Q: The target is an SsgA family sporulation/cell division regulator from Streptomycetaceae: MDYRFYHYTTGVLRLPAPEGPVHVPTELRYSDADCLAVHMTFHVPGNPSVTWVFGWELLGEGTIHPAGEGDVRVAPAPDAPCDVDLLLRAPEGEVRVRYSARDLREFVGRVRAMSARSLSRMSQEADRELLDILEGA
The starting nanobody is: QVQLQESGGGLVQAGGSLRLSCAASGSIDNIVFTGWYRQAPGKEREFVAAIFVDGTTAYADSVKGRFTISRDNAKNTVYLQMNSLKPEDTAVYYCAVWKRGYDSTSYWGQGTQVTVSS

Predicted starting complex, target first:
Amino acid sequence: MDYRFYHYTTGVLRLPAPEGPVHVPTELRYSDADCLAVHMTFHVPGNPSVTWVFGWELLGEGTIHPAGEGDVRVAPAPDAPCDVDLLLRAPEGEVRVRYSARDLREFVGRVRAMSARSLSRMSQEADRELLDILEGA
Amino acid sequence: QVQLQESGGGLVQAGGSLRLSCAASGSIDNIVFTGWYRQAPGKEREFVAAIFVDGTTAYADSVKGRFTISRDNAKNTVYLQMNSLKPEDTAVYYCAVWKRGYDSTSYWGQGTQVTVSS
Repeated sequence: MDYRFYHYTTGVLRLPAPEGPVHVPTELRYSDADCLAVHMTFHVPGNPSVTWVFGWELLGEGTIHPAGEGDVRVAPAPDAPCDVDLLLRAPEGEVRVRYSARDLREFVGRVRAMSARSLSRMSQEADRELLDILEGA
Repeated sequence: QVQLQESGGGLVQAGGSLRLSCAASGSIDNIVFTGWYRQAPGKEREFVAAIFVDGTTAYADSVKGRFTISRDNAKNTVYLQMNSLKPEDTAVYYCAVWKRGYDSTSYWGQGTQVTVSS
């Protein structure tokens, strides 16, 4: 899959005391071939990298209010007004990773601009196809 | 596979400076980031700094403003400039790289000791 752009940030995985916070270098990828989704890869030290694919709008909505469904939830951090918590639910358990809201908004802003252009092209093509059907009939 | 060679560790007095180097060799294509981690005796390994393939950097809060990560692509070497060192910075410092691939993997150096005396 060819990605239009990559965005890099670092999240913080909160662990119960006495373990300290674990920094998680993170890659966010966007592709026109999967224009409604973000491919988000987490690098946890001592573990293989993990990639999650979900709707990129969740990240944007989550900077303002709790958002998400199923296995992915995103919400403003209650004790850190400039941060966002990402909750991931997997069969082996749930994890919470905290990111800079600004970093996520920068990514979402770029994707939203790209996605709006892609959706506009698709709508124009769908309208064109409908017009062709009606005129041919 | 990637081989990592750290250097530049040593003994330094508080307030001093050291520069660590991490030279990478072998199959160095598709590296997503290079990072520095450290482990003090009796503690878990912790993140210090990272530099991503696009030049973006990230730092642990405890080192922001004192440490600077940089890269020389011609030498395939990543540096950690450590200024205003404190006894709390005493640890073994490890270089690590993460490669993108179908089975994404990390590679680690052997570590270099940094000791900061007061």
How does it sit?

A: The predictions cannot place it reliably. Every structure and outcome here is computed, with no measured affinity behind it. Residues are numbered sequentially along each chain, not by an antibody scheme.

Q: Take F52G/D54I, in the nanobody's CDR2, where neither residue has a known partner. Which way does predicted affinity shift?

A: Downward. The mutant also lacks a dependable placement, so contacts cannot say why.

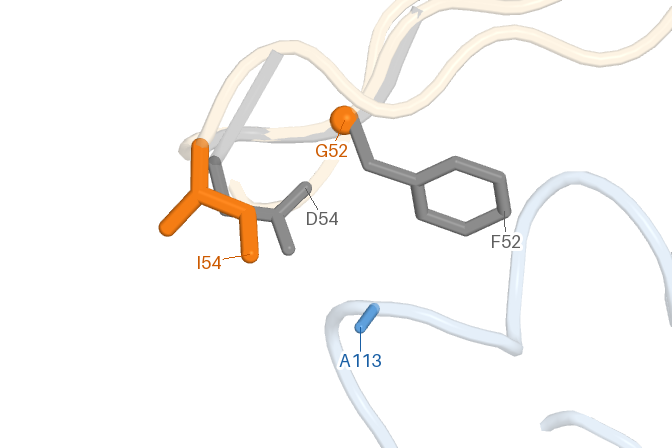
F52G/D54I near target Ala113, with the old binder overlaid on the new pose, old side chains gray, new ones orange and target residues blue. The close-ups each come from a single predicted structure, whose polar contacts are dashed; the text follows the consensus of the predictions, so the two can differ.

Q: Does F52M/S104I, again at positions without established contacts, improve the modelled fit?

A: No, predicted binding worsens. Neither hydrophobic replacement finds a reliable partner.

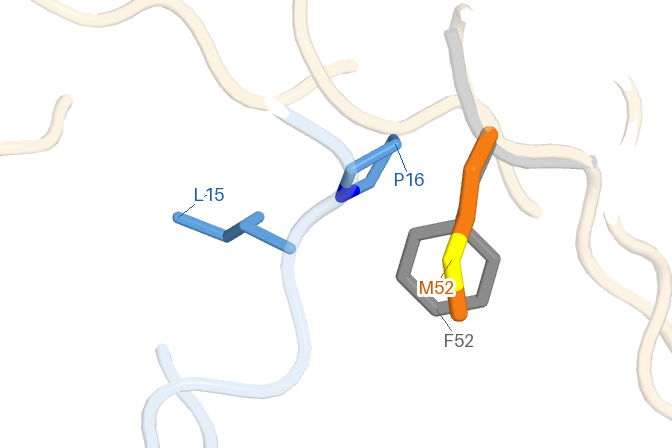
F52M near target Leu15 and Pro16, with the old binder overlaid on the new pose.

Q: Does W98F/R100W, at two similarly unplaced CDR3 residues, leave predicted binding unchanged?

A: No, it goes down. The docking stays uncertain, and the start remains the incumbent.

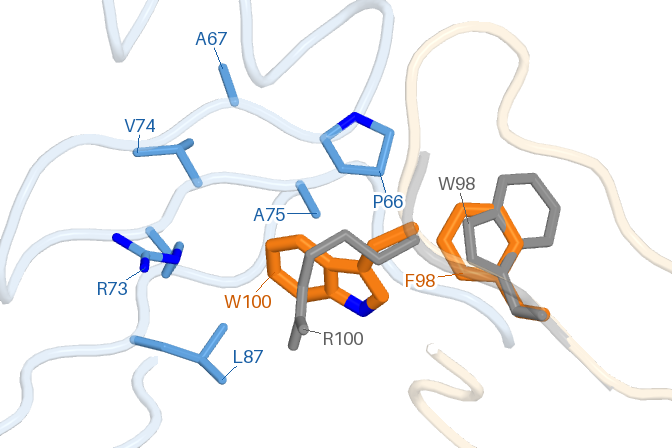
W98F/R100W near target Pro66, Arg73 and Leu87, with the old binder overlaid on the new pose.

Q: Y102D/S104D puts two acids at CDR3 positions with no defined contacts. Where does predicted affinity go?

A: Sharply upward, making this the incumbent. A definite pose emerges: Asp104 packs against target Ser49 and hydrogen-bonds with it, including backbone to backbone, while Asp102 has no lasting partner. The pair may favor a loop shape that allows this pairing, but neither can be credited alone.

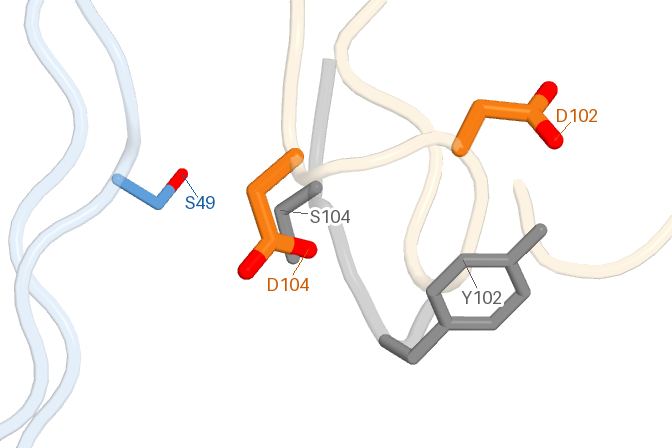
Y102D/S104D beside target Ser49.

Q: CDR1's Val32 now rests on target Tyr8. Trp98 lies against target Thr41, His43 and Ser49, hydrogen-bonding to the latter two. Does V32N/W98L improve complementarity?

A: No, predicted binding is far worse and the pose dissolves. Leucine lacks tryptophan's broad ring and hydrogen-bond donor, and asparagine makes a nonpolar contact polar; either could matter.

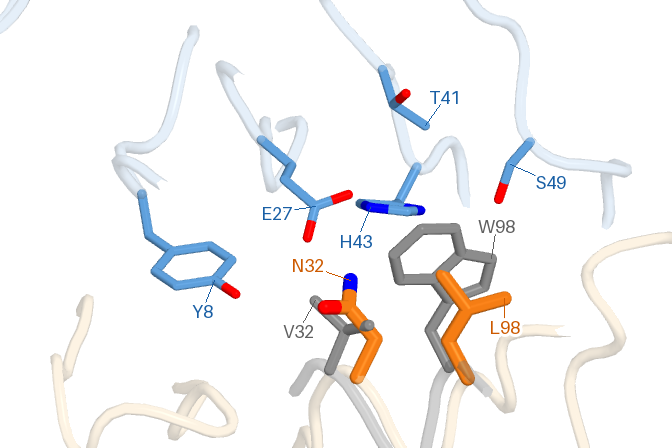
V32N/W98L with target Tyr8, Thr41, His43 and Ser49.

Q: Phe52 lies against target Tyr8 and Pro25, and Ala58 grazes target Thr10. Is predicted binding unchanged by F52I/A58Y?

A: No, it falls steeply, with no clear docking. Isoleucine may not replace the flat ring, or tyrosine may crowd position 58.

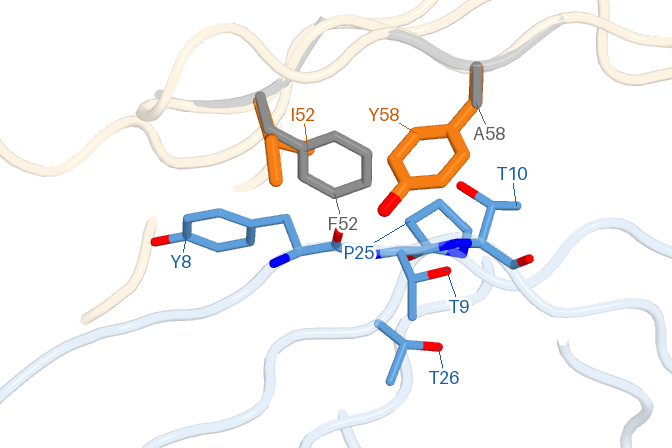
F52I/A58Y overlaid on the earlier pose, near target Tyr8, Thr10 and Pro25.

Q: Asp54 also touches target Tyr8. What does F52L/D54E do to expected affinity?

A: It drops greatly, and the placement is lost. Leucine stays hydrophobic and glutamate stays acidic, so shape and length may matter here.

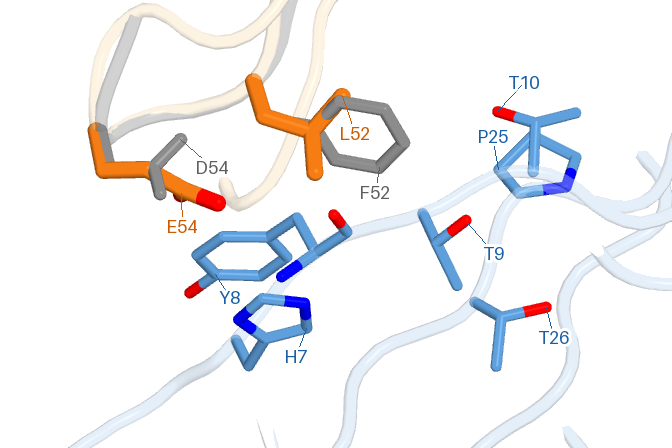
F52L/D54E overlaid on the earlier pose, near target Tyr8, Thr10 and Pro25.

Q: Phe33 contacts target Pro25 and His43, and Ser106 hydrogen-bonds to the backbone of target Gly46. Does F33R/S106Y fit better?

A: No, modelled binding is much worse, without a settled pose. A charge replacing the packed ring, or bulk beside the target's loop, could be responsible.

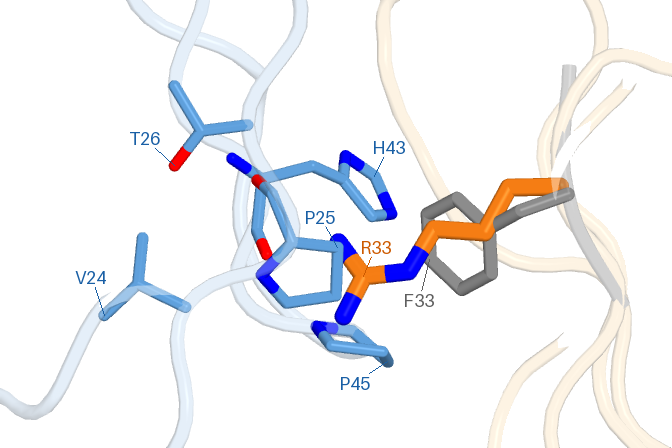
F33R overlaid on the earlier pose, near target Pro25, His43 and Pro45.

Q: D54L/D104T alters the residues touching target Tyr8 and Ser49, respectively. Does predicted binding hold steady?

A: No, it plunges, and the docking becomes unreliable. Threonine keeps a backbone able to pair with Ser49, so side chains apparently matter at one or both sites.

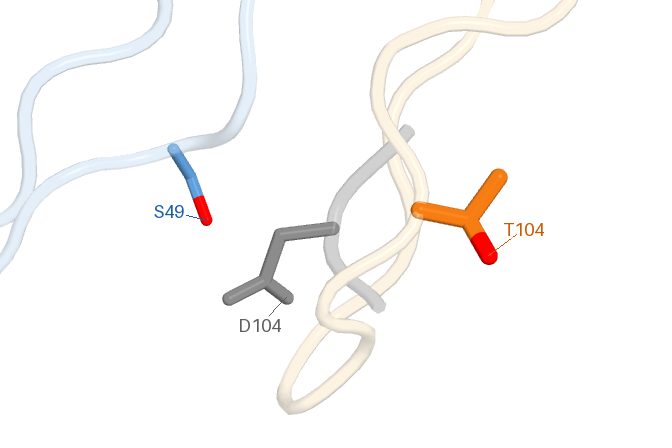
D104T beside target Ser49.

Q: Val53 also leans on target Tyr8. Which way does V53P/D104S move predicted affinity?

A: Downward, though a pose survives. Pro53 still meets Tyr8, and Ser104 touches target Ser49 without the hydrogen bonds. Arg100 gains a hydrogen bond to Tyr8, while Trp98 loses its bond to target His43. The net loss of bonds may explain the decline; evidently the model can dock without Asp104.

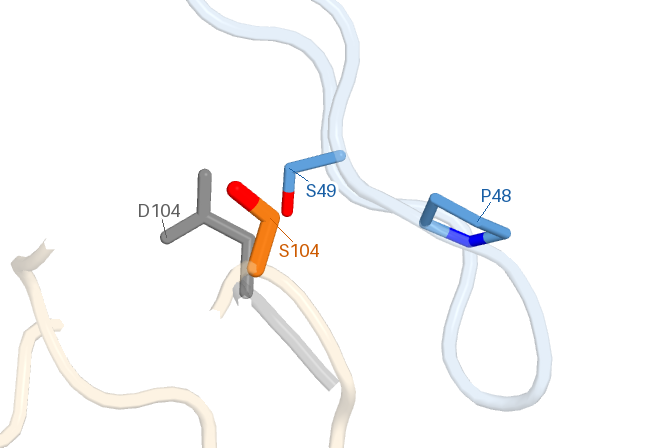
D104S beside target Pro48 and Ser49.

Q: F52Y/S106Q changes the ring on target Tyr8 and Pro25 and the serine bonded to target Gly46. Is the modelled fit improved?

A: No, predicted binding worsens greatly, leaving no trustworthy pose. The added hydroxyl may lack room, or glutamine may be too long.

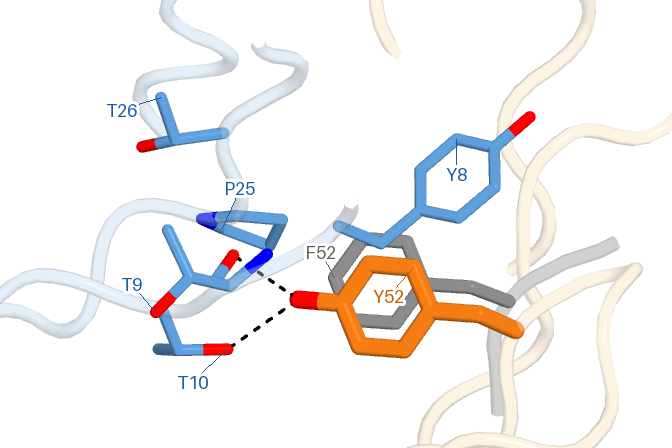
F52Y with target Tyr8, Thr9, Thr10, Pro25 and Thr26.

Q: Asp54 sits on target Tyr8, and Thr105 only brushes target His43. Does D54Y/T105P leave expected binding alone?

A: No, it falls a long way, and the placement is lost. Tyrosine may be too bulky, or proline may distort the backbone next to Asp104.

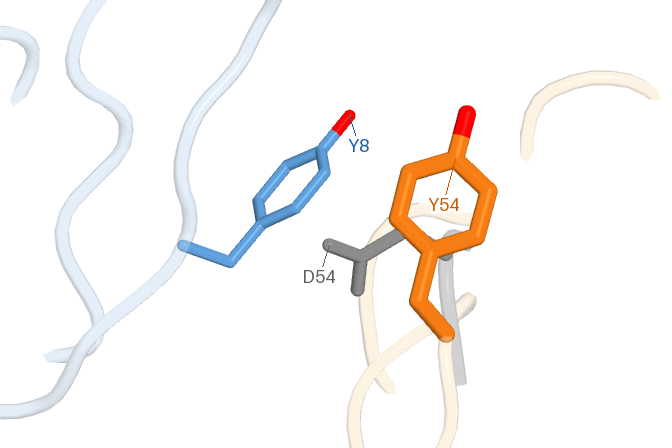
D54Y beside target Tyr8.

Q: A58S/S106D changes the light touch on target Thr10 and the residue bonded to target Gly46. Which direction does predicted affinity take?

A: Upward, and this becomes the incumbent. Ser58 hydrogen-bonds to Thr10, Asp106 keeps the Gly46 backbone bond, and Phe52 also reaches target Thr9, although Trp98 loses its bond to target His43. Short polar side chains seem to suit both spots, but their contributions are not separated.

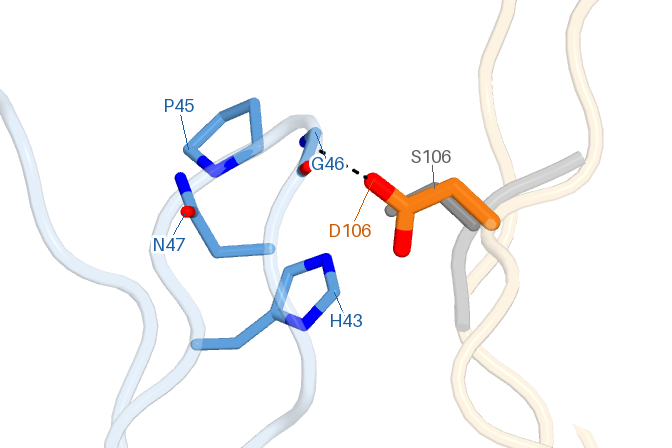
S106D with target His43, Pro45, Gly46 and Asn47.

Q: From there, does F52W/D106S improve on those contacts with target Tyr8, Thr9, Pro25 and Gly46?

A: No, predicted binding is far worse. Trp52 touches Tyr8 and Pro25 but trades Thr9 for target Thr26, Ser106 bonds to target His43 instead of Gly46, and Val32 leaves Tyr8. The larger ring may shift the interface, though the serine could contribute.

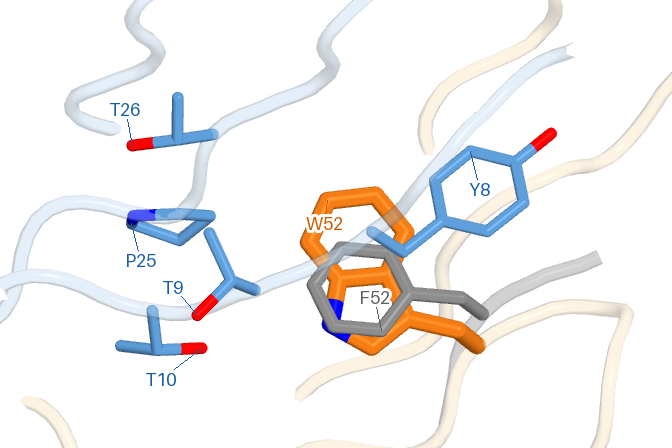
F52W with target Tyr8, Thr9, Thr10, Pro25 and Thr26.

Q: Arg100 lies against target Tyr6 and forms a salt bridge with target Glu27, while Asp106 holds target Gly46. Is predicted binding unchanged by R100D/D106T?

A: No, it drops steeply, and no firm pose remains. An acid facing Glu27 plausibly turns attraction into repulsion, though threonine's share is unknown.

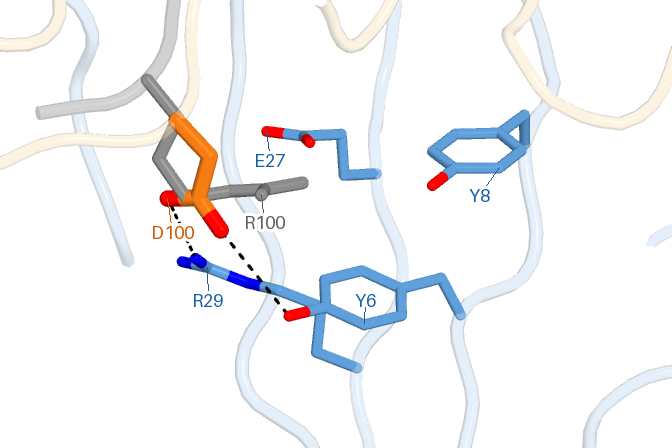
R100D with target Tyr6, Tyr8, Glu27 and Arg29.

Q: Thr56 skims target Tyr8, and Ser58 bonds to target Thr10. Where does T56E/S58P send predicted affinity?

A: Far downward. Glu56 finds no consistent partner, and Pro58 touches Thr10 without a hydrogen bond. Losing that bond or constraining the backbone may be the cost.

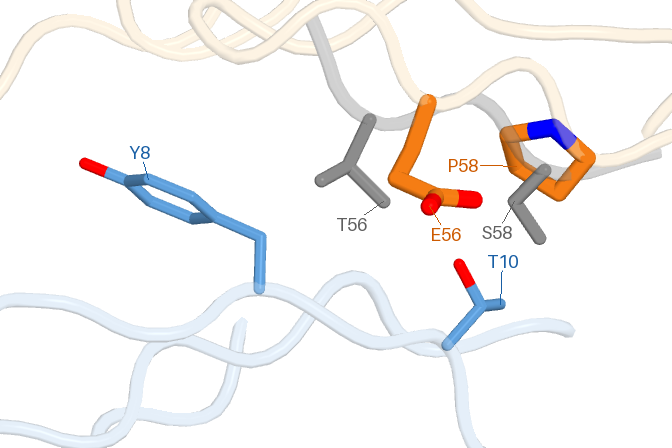
T56E/S58P with target Tyr8 and Thr10.

Q: Which design is best overall?

A: The one carrying A58S/Y102D/S104D/S106D, predicted to bind far better than the start, with moderate confidence in its interface: QVQLQESGGGLVQAGGSLRLSCAASGSIDNIVFTGWYRQAPGKEREFVAAIFVDGTTSYADSVKGRFTISRDNAKNTVYLQMNSLKPEDTAVYYCAVWKRGDDDTDYWGQGTQVTVSS

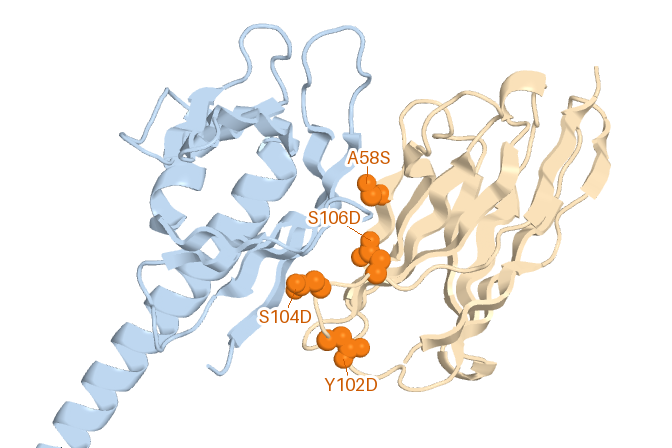
The final complex, with the target pale blue, the binder pale orange and side chains differing from the start as orange spheres.

Q: What does this target want from a binder?

A: The predictions favor hydrophobic cover for its strands: the binder's Phe52 on target Tyr8, Thr9 and Pro25, Phe33 on Pro25 and His43, and Trp98 on Thr41 and His43, with a hydrogen bond to Ser49. The binder's Val32, Val53 and Asp54 surround target Tyr8. In the framework, Tyr37 and Trp108 meet target Pro45, and Phe47 meets target His23.

They also favor a positive Arg100 opposite target Glu27, a small hydrogen-bonding Ser58 at target Thr10, and short acids in CDR3. Asp106 bonds to the backbone of target Gly46, and Asp104, in this final model, packs against target Pro48. Asp102 accompanies them without a steady contact.

Avoid replacing those aromatics, reversing the charge at 100, enlarging 54, 58 or 106, or adding prolines at the interface. Because every mutant pairs two mutations, these are tendencies in the predictions, not verdicts on single residues.